# Mutations in a nanobody designed against a heavy-metal-associated domain

The target is a heavy-metal-associated domain-containing protein from Lacibacter, and the sequence may represent one domain of it.

Target sequence: MIELFKTNVDDVSAKEYLIRLLEQFFPDCRITIDMHDCDKVLRLEGLNVQPETVKQLVREKGFHCNELH

Starting nanobody, numbered sequentially along the chain: QVQLQESGGGLVQAGDSLRLSCAASGRTSSIAVVGWFRQAPGKEREFVAGIILRDGSTHYADFVKGRFTISRDNVKNTVYLQMNSLKPEDTAVYYCAADTVNFLSTSERFFDYWGQGTQVTVSS

Predicted structure:
Amino acid sequence: MIELFKTNVDDVSAKEYLIRLLEQFFPDCRITIDMHDCDKVLRLEGLNVQPETVKQLVREKGFHCNELH
Amino acid sequence: QVQLQESGGGLVQAGDSLRLSCAASGRTSSIAVVGWFRQAPGKEREFVAGIILRDGSTHYADFVKGRFTISRDNVKNTVYLQMNSLKPEDTAVYYCAADTVNFLSTSERFFDYWGQGTQVTVSS
Repeated sequence: MIELFKTNVDDVSAKEYLIRLLEQFFPDCRITIDMHDCDKVLRLEGLNVQPETVKQLVREKGFHCNELH
Repeated sequence: QVQLQESGGGLVQAGDSLRLSCAASGRTSSIAVVGWFRQAPGKEREFVAGIILRDGSTHYADFVKGRFTISRDNVKNTVYLQMNSLKPEDTAVYYCAADTVNFLSTSERFFDYWGQGTQVTVSS
């Protein structure tokens, strides 16, 4: 499955941190953030993506995170 | 939980050396990175140096390159900041910080655990 999220990730260091954080919780997922997109789209591709957990983890670090369908 | 305690601060003269220590206790196996930050009066807290505990790789702020060395003592669960050739502008409270994500950021917002700080004062 693929889950997409709109974020406000504001720099490359934050992108790298969040990807590493999410990889610890979703180790079997392919995780990317498109910094060139105006929505800074976070994408998780895998079998066991839990959207509520993704939102909680990202929001705890001070970023917006809302599902895109 | 992780507790961090800094020590080794004090009053020294320009050109002197100091070694700061950061002792970790509690769930220390969860710690992936340790960093040192400093805050001078009236200034924002700024990154000084950091270490990734798994592979020992280090990163330094540009202003400290060549003068400070971060290291770890595996036996004592302690991280050190060796500070050589100290200058009056190095005067600050020095904080140890730690995080569980295996990525060394220079931003304080990505460090979940903090010590109370130790004062370093460098007189001319």

All structures and outcomes here are computed rather than measured, so real binding may differ.

## 1. V101H and F103W

In the binder's CDR3, Val101 packs against the target's Tyr17, Arg20 and Leu21, and Phe103 against Glu16, Tyr17 and Arg20. The candidate enlarges both residues and is predicted to bind far more weakly than the starting design, which remains the incumbent. No reliable pose emerges. The larger rings may crowd the target helix, but neither can be blamed individually.

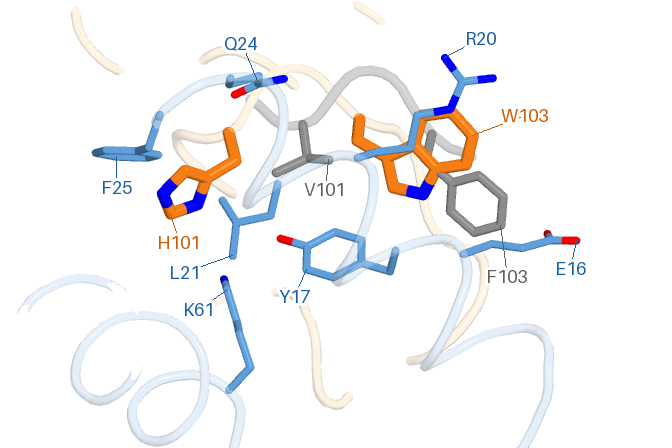
V101H and F103W near target Glu16, Tyr17, Arg20 and Leu21, with old side chains gray, new ones orange and target residues blue. Each close-up shows one of several predicted models, with close polar atoms joined by dashes; some don't hold up in repeat predictions, and the text doesn't count them.

## 2. F110E

Phe110, also in CDR3, lies against the target's Ala14, Tyr17, Lys61 and Phe63. With glutamate here, predicted affinity decreases sharply, and the mutation is dropped. The complex has no dependable pose, probably because a charged group is a poor substitute for a ring on this largely nonpolar patch.

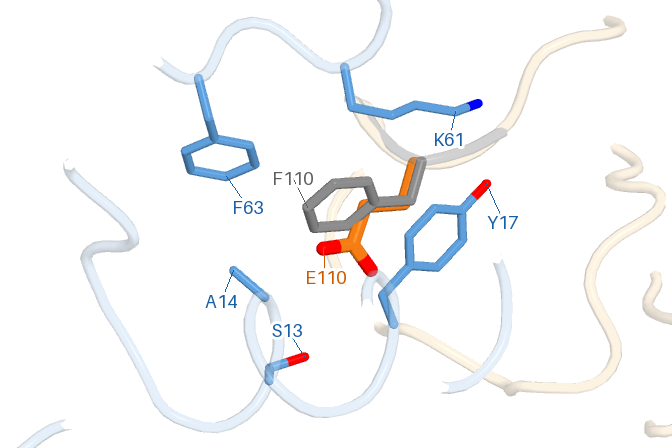
F110E, laid onto the earlier design's pose, near target Ala14, Tyr17, Lys61 and Phe63.

## 3. F103K and R109I

Lysine replaces the Phe103 ring on the target helix, and isoleucine replaces CDR3 Arg109, which forms a salt bridge with target Asp10 and touches Phe63. The pair is predicted to weaken binding greatly and is discarded. The binder cannot be placed with confidence. Either a positive charge beside target Arg20 or the removal of the salt bridge could be responsible.

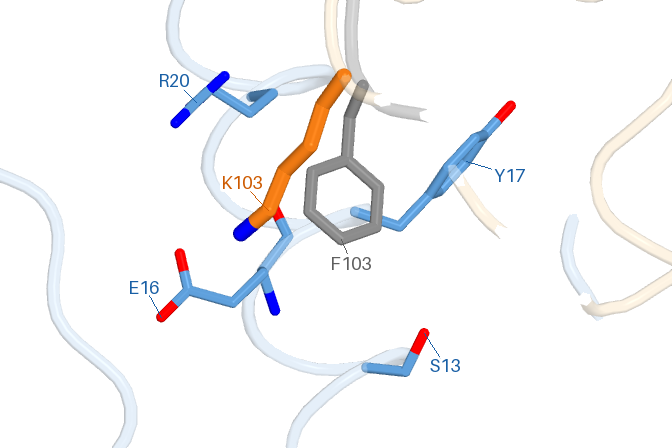
F103K, laid onto the earlier design's pose, near target Glu16, Tyr17 and Arg20.

## 4. F110V

Valine offers a smaller nonpolar side chain where Phe110 spans the target's Ala14, Tyr17, Lys61 and Phe63. Predicted affinity is lower, so phenylalanine stays. Val110 packs only against Tyr17 and makes a backbone hydrogen bond to Lys61. Binder Asp99 gains a salt bridge to Lys61 and Ser105 meets Tyr17, but these apparently cannot offset the lost packing.

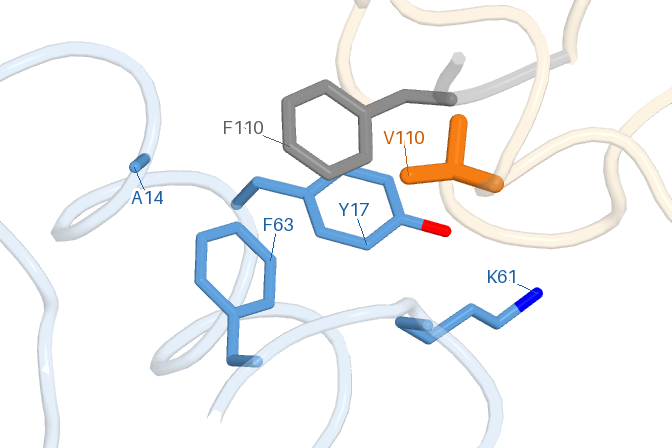
F110V beside target Ala14, Tyr17, Lys61 and Phe63.

## 5. S107R

Ser107 in CDR3 has no lasting contact with the target. The arginine candidate is predicted to bind more tightly and becomes the incumbent. Arg107 forms salt bridges with target Asp10 and Asp11, and this charge pairing probably drives the gain. Its neighbours also adjust: the backbone of binder Thr100 hydrogen-bonds to target Gln24, while Arg109 moves from Phe63 to Lys61 and Gly62.

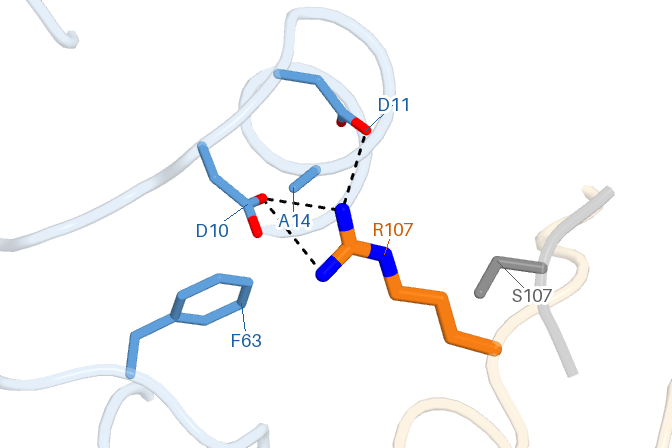
S107R beside target Asp10, Asp11, Ala14 and Phe63.

## 6. D99T

Asp99 in CDR3 both hydrogen-bonds to target Tyr17 and packs against it. Threonine is predicted to weaken binding and is not retained. The hydrogen bond survives, but the packing does not. Removing a negative charge near target Lys61 may add to the cost.

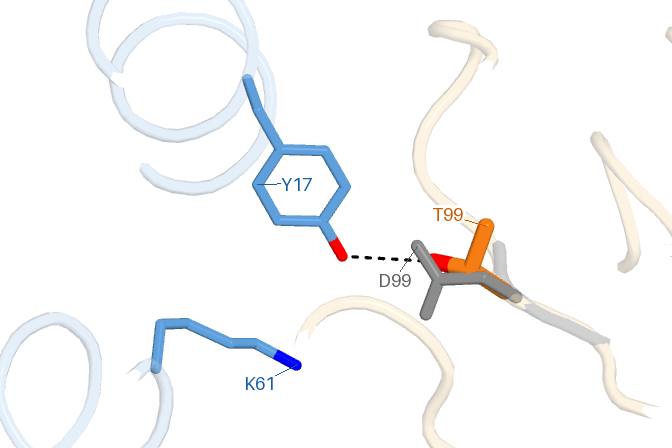
D99T beside target Tyr17 and Lys61.

## 7. F103Y

This mutation adds a hydroxyl to Phe103, which in the incumbent rests on the target's Ser13, Glu16, Tyr17 and Arg20. Predicted affinity is essentially unchanged, and the incumbent stands. Tyrosine touches the same residues, suggesting that its hydroxyl is accommodated without finding a useful partner.

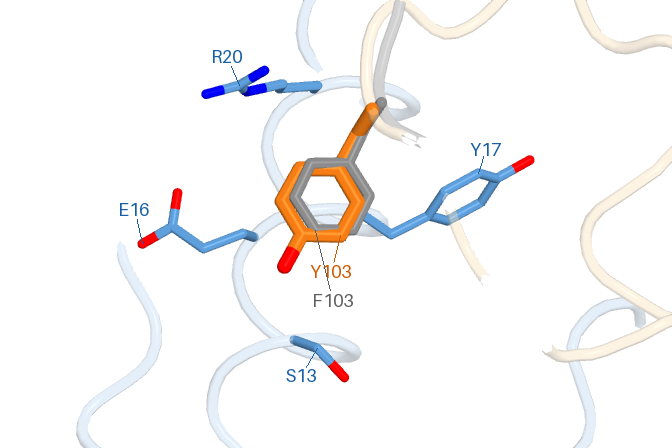
F103Y beside target Ser13, Glu16, Tyr17 and Arg20.

## 8. S105T and R109F

Ser105 in CDR3 makes no steady target contact, whereas Arg109 now hydrogen-bonds to the backbone of target Glu60 and packs against Lys61 and Gly62. With both replaced, predicted affinity decreases, and neither mutation is kept. Thr105 reaches target Tyr17, but Phe109 only grazes Glu60 and Lys61. Binder Phe110 gains a backbone hydrogen bond to Lys61, while Thr100 loses its bond to Gln24. The losses seem to outweigh the gains.

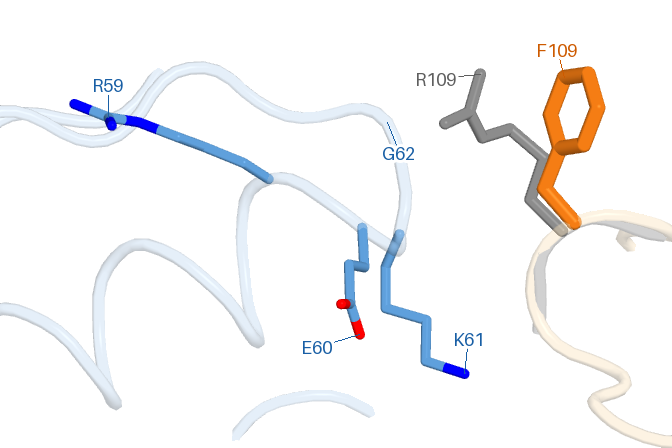
R109F beside target Glu60, Lys61 and Gly62.

## 9. R109F

Here phenylalanine alone replaces Arg109, the residue engaging target Glu60, Lys61 and Gly62. This candidate is predicted to bind more weakly and is set aside. The ring again makes only glancing contact, and it cannot hydrogen-bond to the target backbone, so it probably suits this polar site poorly. R109F is thus unfavorable even without S105T.

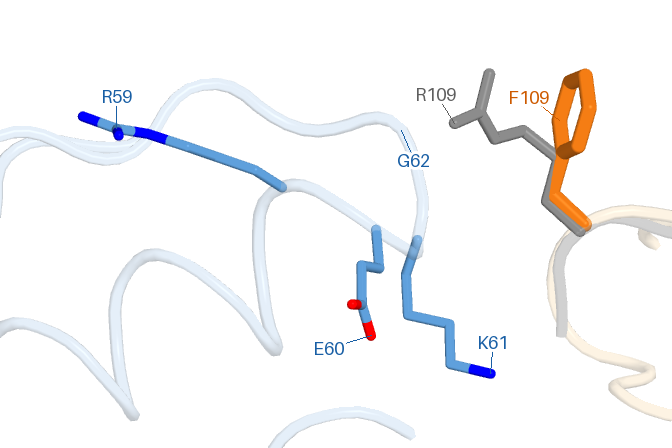
R109F beside target Arg59, Glu60, Lys61 and Gly62.

## 10. F110Y

Phe110 packs against the target's Ala14, Tyr17, Lys61 and Phe63, and its backbone hydrogen-bonds to Tyr17. Adding a hydroxyl lowers predicted affinity, leaving the incumbent in place. Tyr110 keeps most contacts and adds a backbone hydrogen bond to Lys61, but no longer meets Ala14. The contacts do not clearly explain the result; the patch may disfavor a polar tip on the ring.

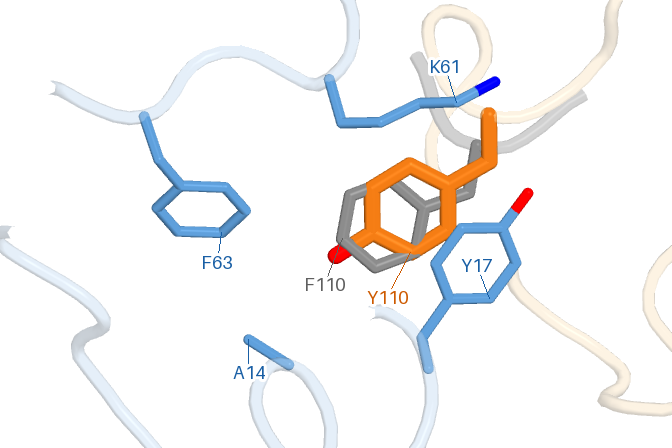
F110Y beside target Ala14, Tyr17, Lys61 and Phe63.

## 11. R107Y

Tyrosine replaces the binder arginine that pairs with target Asp10 and Asp11. The mutation is predicted to weaken binding, so Arg107 remains. Tyr107 merely brushes Asp11. Binder Thr100 loses its bond to Gln24, and Arg109 trades packing on Lys61 and Gly62 for a hydrogen bond to the Lys61 backbone. As with serine, a neutral side chain apparently leaves the acidic patch unused.

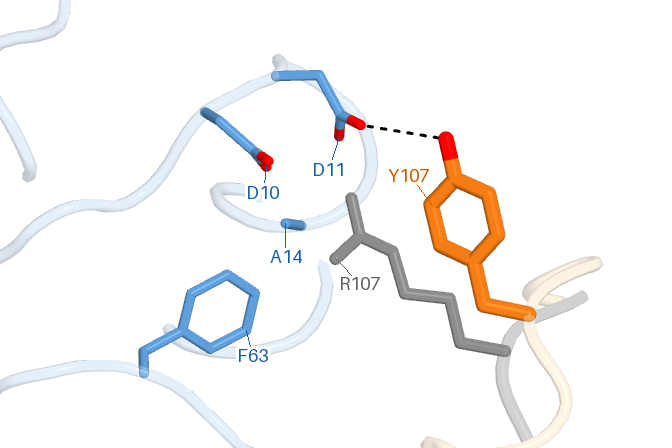
R107Y beside target Asp10, Asp11, Ala14 and Phe63.

## 12. S105R

Binder Ser105, which has no persistent partner on the target, becomes arginine. Predicted affinity is far lower, and the candidate is rejected. With no trustworthy pose, the cause is uncertain, although a bulky charged group may fit badly near target Ala14 and Tyr17.

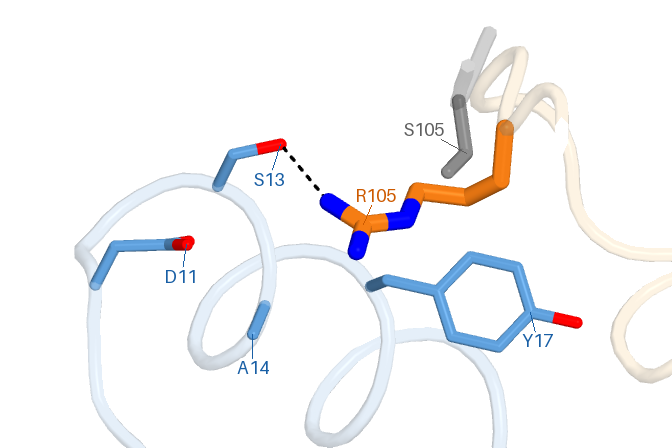
S105R near target Asp11, Ser13, Ala14 and Tyr17.

## 13. S105M and R109Q

Methionine replaces the unengaged Ser105, and glutamine replaces Arg109 at the target's Glu60, Lys61 and Gly62. Together they are predicted to strengthen binding, and both pass into the new incumbent. Met105 packs against target Ser13 and Tyr17, while Gln109 only skims Lys61 and binder Phe110 loses touch with Ala14. The added packing is a plausible source of the gain, though this candidate cannot separate the two mutations.

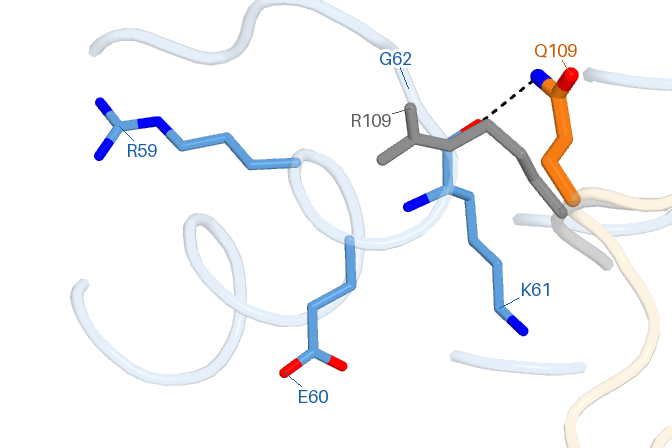
R109Q beside target Glu60, Lys61 and Gly62.

## 14. M105S

This reversion keeps Gln109 but removes the methionine lying against target Ser13 and Tyr17. Predicted affinity decreases, so Met105 is retained. Serine again finds no steady partner, and restored contact between binder Phe110 and target Ala14 does not compensate. Methionine therefore contributes in its own right, probably by laying a flexible nonpolar chain against the helix.

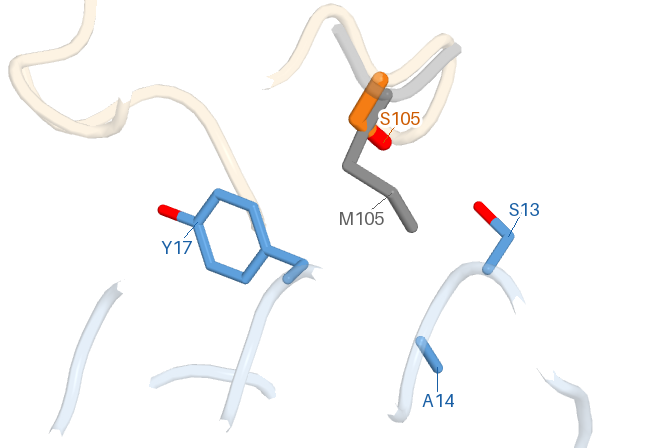
M105S beside target Ser13, Ala14 and Tyr17.

## 15. R107Y and Q109E

In the incumbent, Arg107 pairs with target Asp11, and Gln109 lightly touches Lys61. The candidate carrying tyrosine and glutamate is predicted to bind more weakly and goes no further. Tyr107 makes no lasting contact, Glu109 only grazes Glu60 and Lys61, and binder Thr100 loses its bond to Gln24. R107Y was already unfavorable alone, so the effect of Q109E remains unclear.

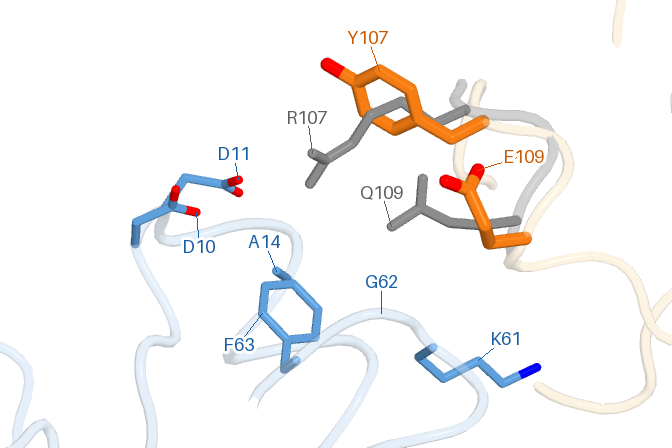
R107Y and Q109E near target Asp10, Asp11, Lys61 and Gly62.

## 16. Q109D and D112E

Both CDR3 positions face target Lys61, which Gln109 brushes and Asp112 holds in a salt bridge. Predicted affinity decreases steeply with the pair, and the incumbent is unchanged. Asp109 makes little contact, Glu112 loses the bridge, and binder Arg107 parts from target Asp11. The longer acid may be misaligned, or the added charge may disturb the loop.

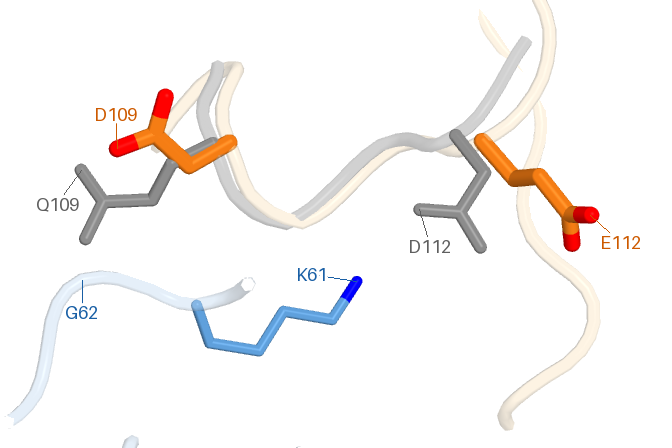
Q109D and D112E near target Lys61 and Gly62.

## 17. T100Q and F110L

Thr100 hydrogen-bonds through its backbone to target Gln24, while Phe110 bonds to Tyr17 and packs against Tyr17, Lys61 and Phe63. Replacing both is predicted to weaken binding severely, and neither mutation is adopted. No convincing pose is found. Losing the ring would fit the other results at position 110, but T100Q may also contribute.

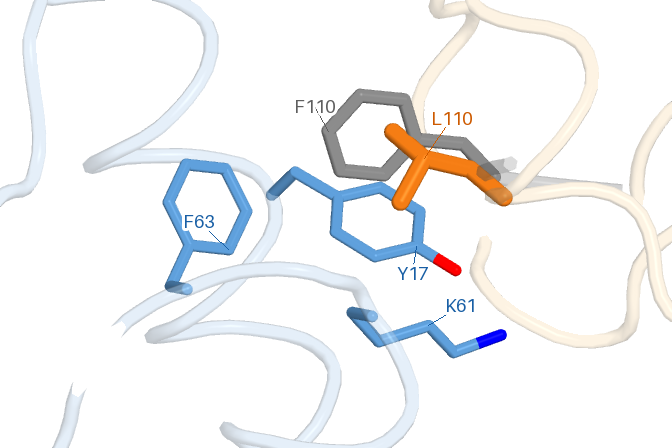
F110L near target Tyr17, Lys61 and Phe63.

## 18. F103L

Leucine replaces the Phe103 ring that covers the target's Ser13, Glu16, Tyr17 and Arg20. Predicted affinity increases, making this candidate the incumbent. Leu103 keeps Glu16, Tyr17 and Arg20 but gives up Ser13, so extra contacts do not explain the gain. A smaller nonpolar side chain may sit more comfortably on the helix than either phenylalanine or tyrosine.

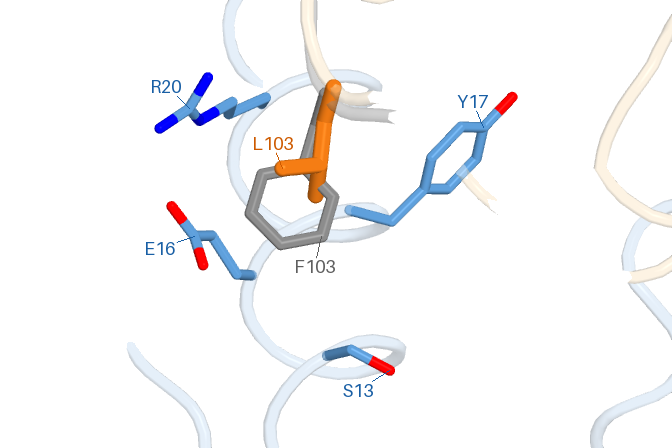
F103L beside target Ser13, Glu16, Tyr17 and Arg20.

## 19. V34M

Val34 lies in the binder's CDR1 and has no steady target contact. With methionine, predicted affinity stays about the same, and valine is kept. Met34 does not engage the target either, which probably explains the indifference.

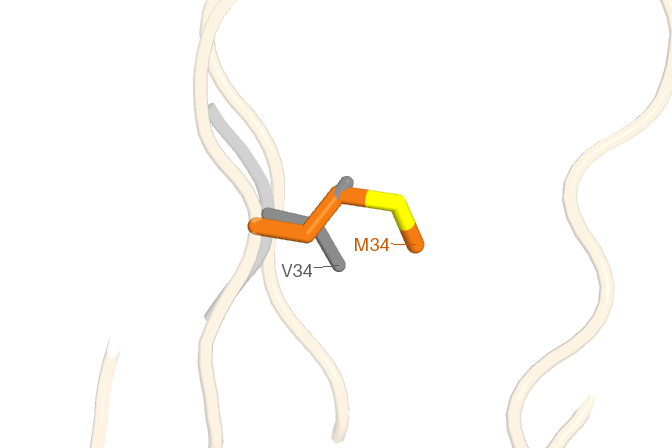
V34M, with no target residue close enough to be drawn.

## The final design and the target's preferences

The best design carries F103L, S105M, S107R and R109Q. It has a confidently modelled interface and is predicted to bind far more tightly than the starting nanobody.

Final sequence: QVQLQESGGGLVQAGDSLRLSCAASGRTSSIAVVGWFRQAPGKEREFVAGIILRDGSTHYADFVKGRFTISRDNVKNTVYLQMNSLKPEDTAVYYCAADTVNLLMTREQFFDYWGQGTQVTVSS

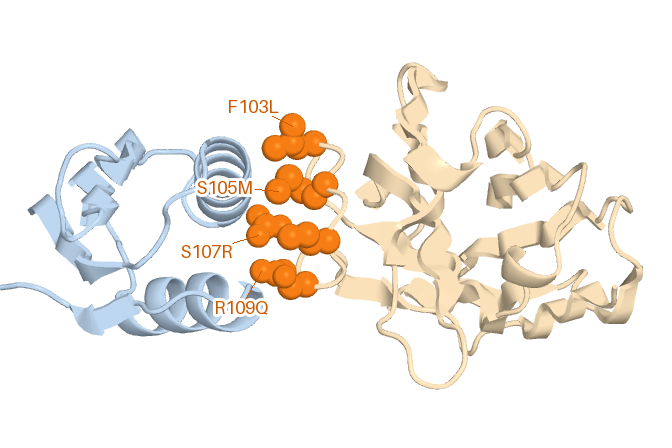
The final complex, with the target pale blue, the binder pale orange and side chains differing from the start as orange spheres.

The predictions favor a CDR3 that surrounds target Tyr17 with nonpolar side chains. Binder Val101, Leu103 and Met105 cover that helix, while Phe110 links Tyr17 to Lys61 and Phe63. Leucine is preferred to phenylalanine or tyrosine at 103, methionine to serine or arginine at 105, and phenylalanine to every alternative tried at 110.

Around this core, the predictions favor matched charges: binder Arg107 against target Asp11, and Asp99 and Asp112 against Lys61, with Asp99 also bonding to Tyr17. Binder Thr100 and Asn102 supply backbone hydrogen bonds to target Gln24 and Arg20. Position 109 accepts glutamine, which in the final model hydrogen-bonds to the Lys61 backbone, although its own benefit is not isolated.

The changes to avoid are a smaller or more polar residue at 110, arginine at 105, phenylalanine at 109, and loss of Asp99 or Arg107. Larger rings at 101 and 103, lysine at 103 and altered acids at 109 and 112 also warrant caution, though their predicted penalties come only from paired mutations.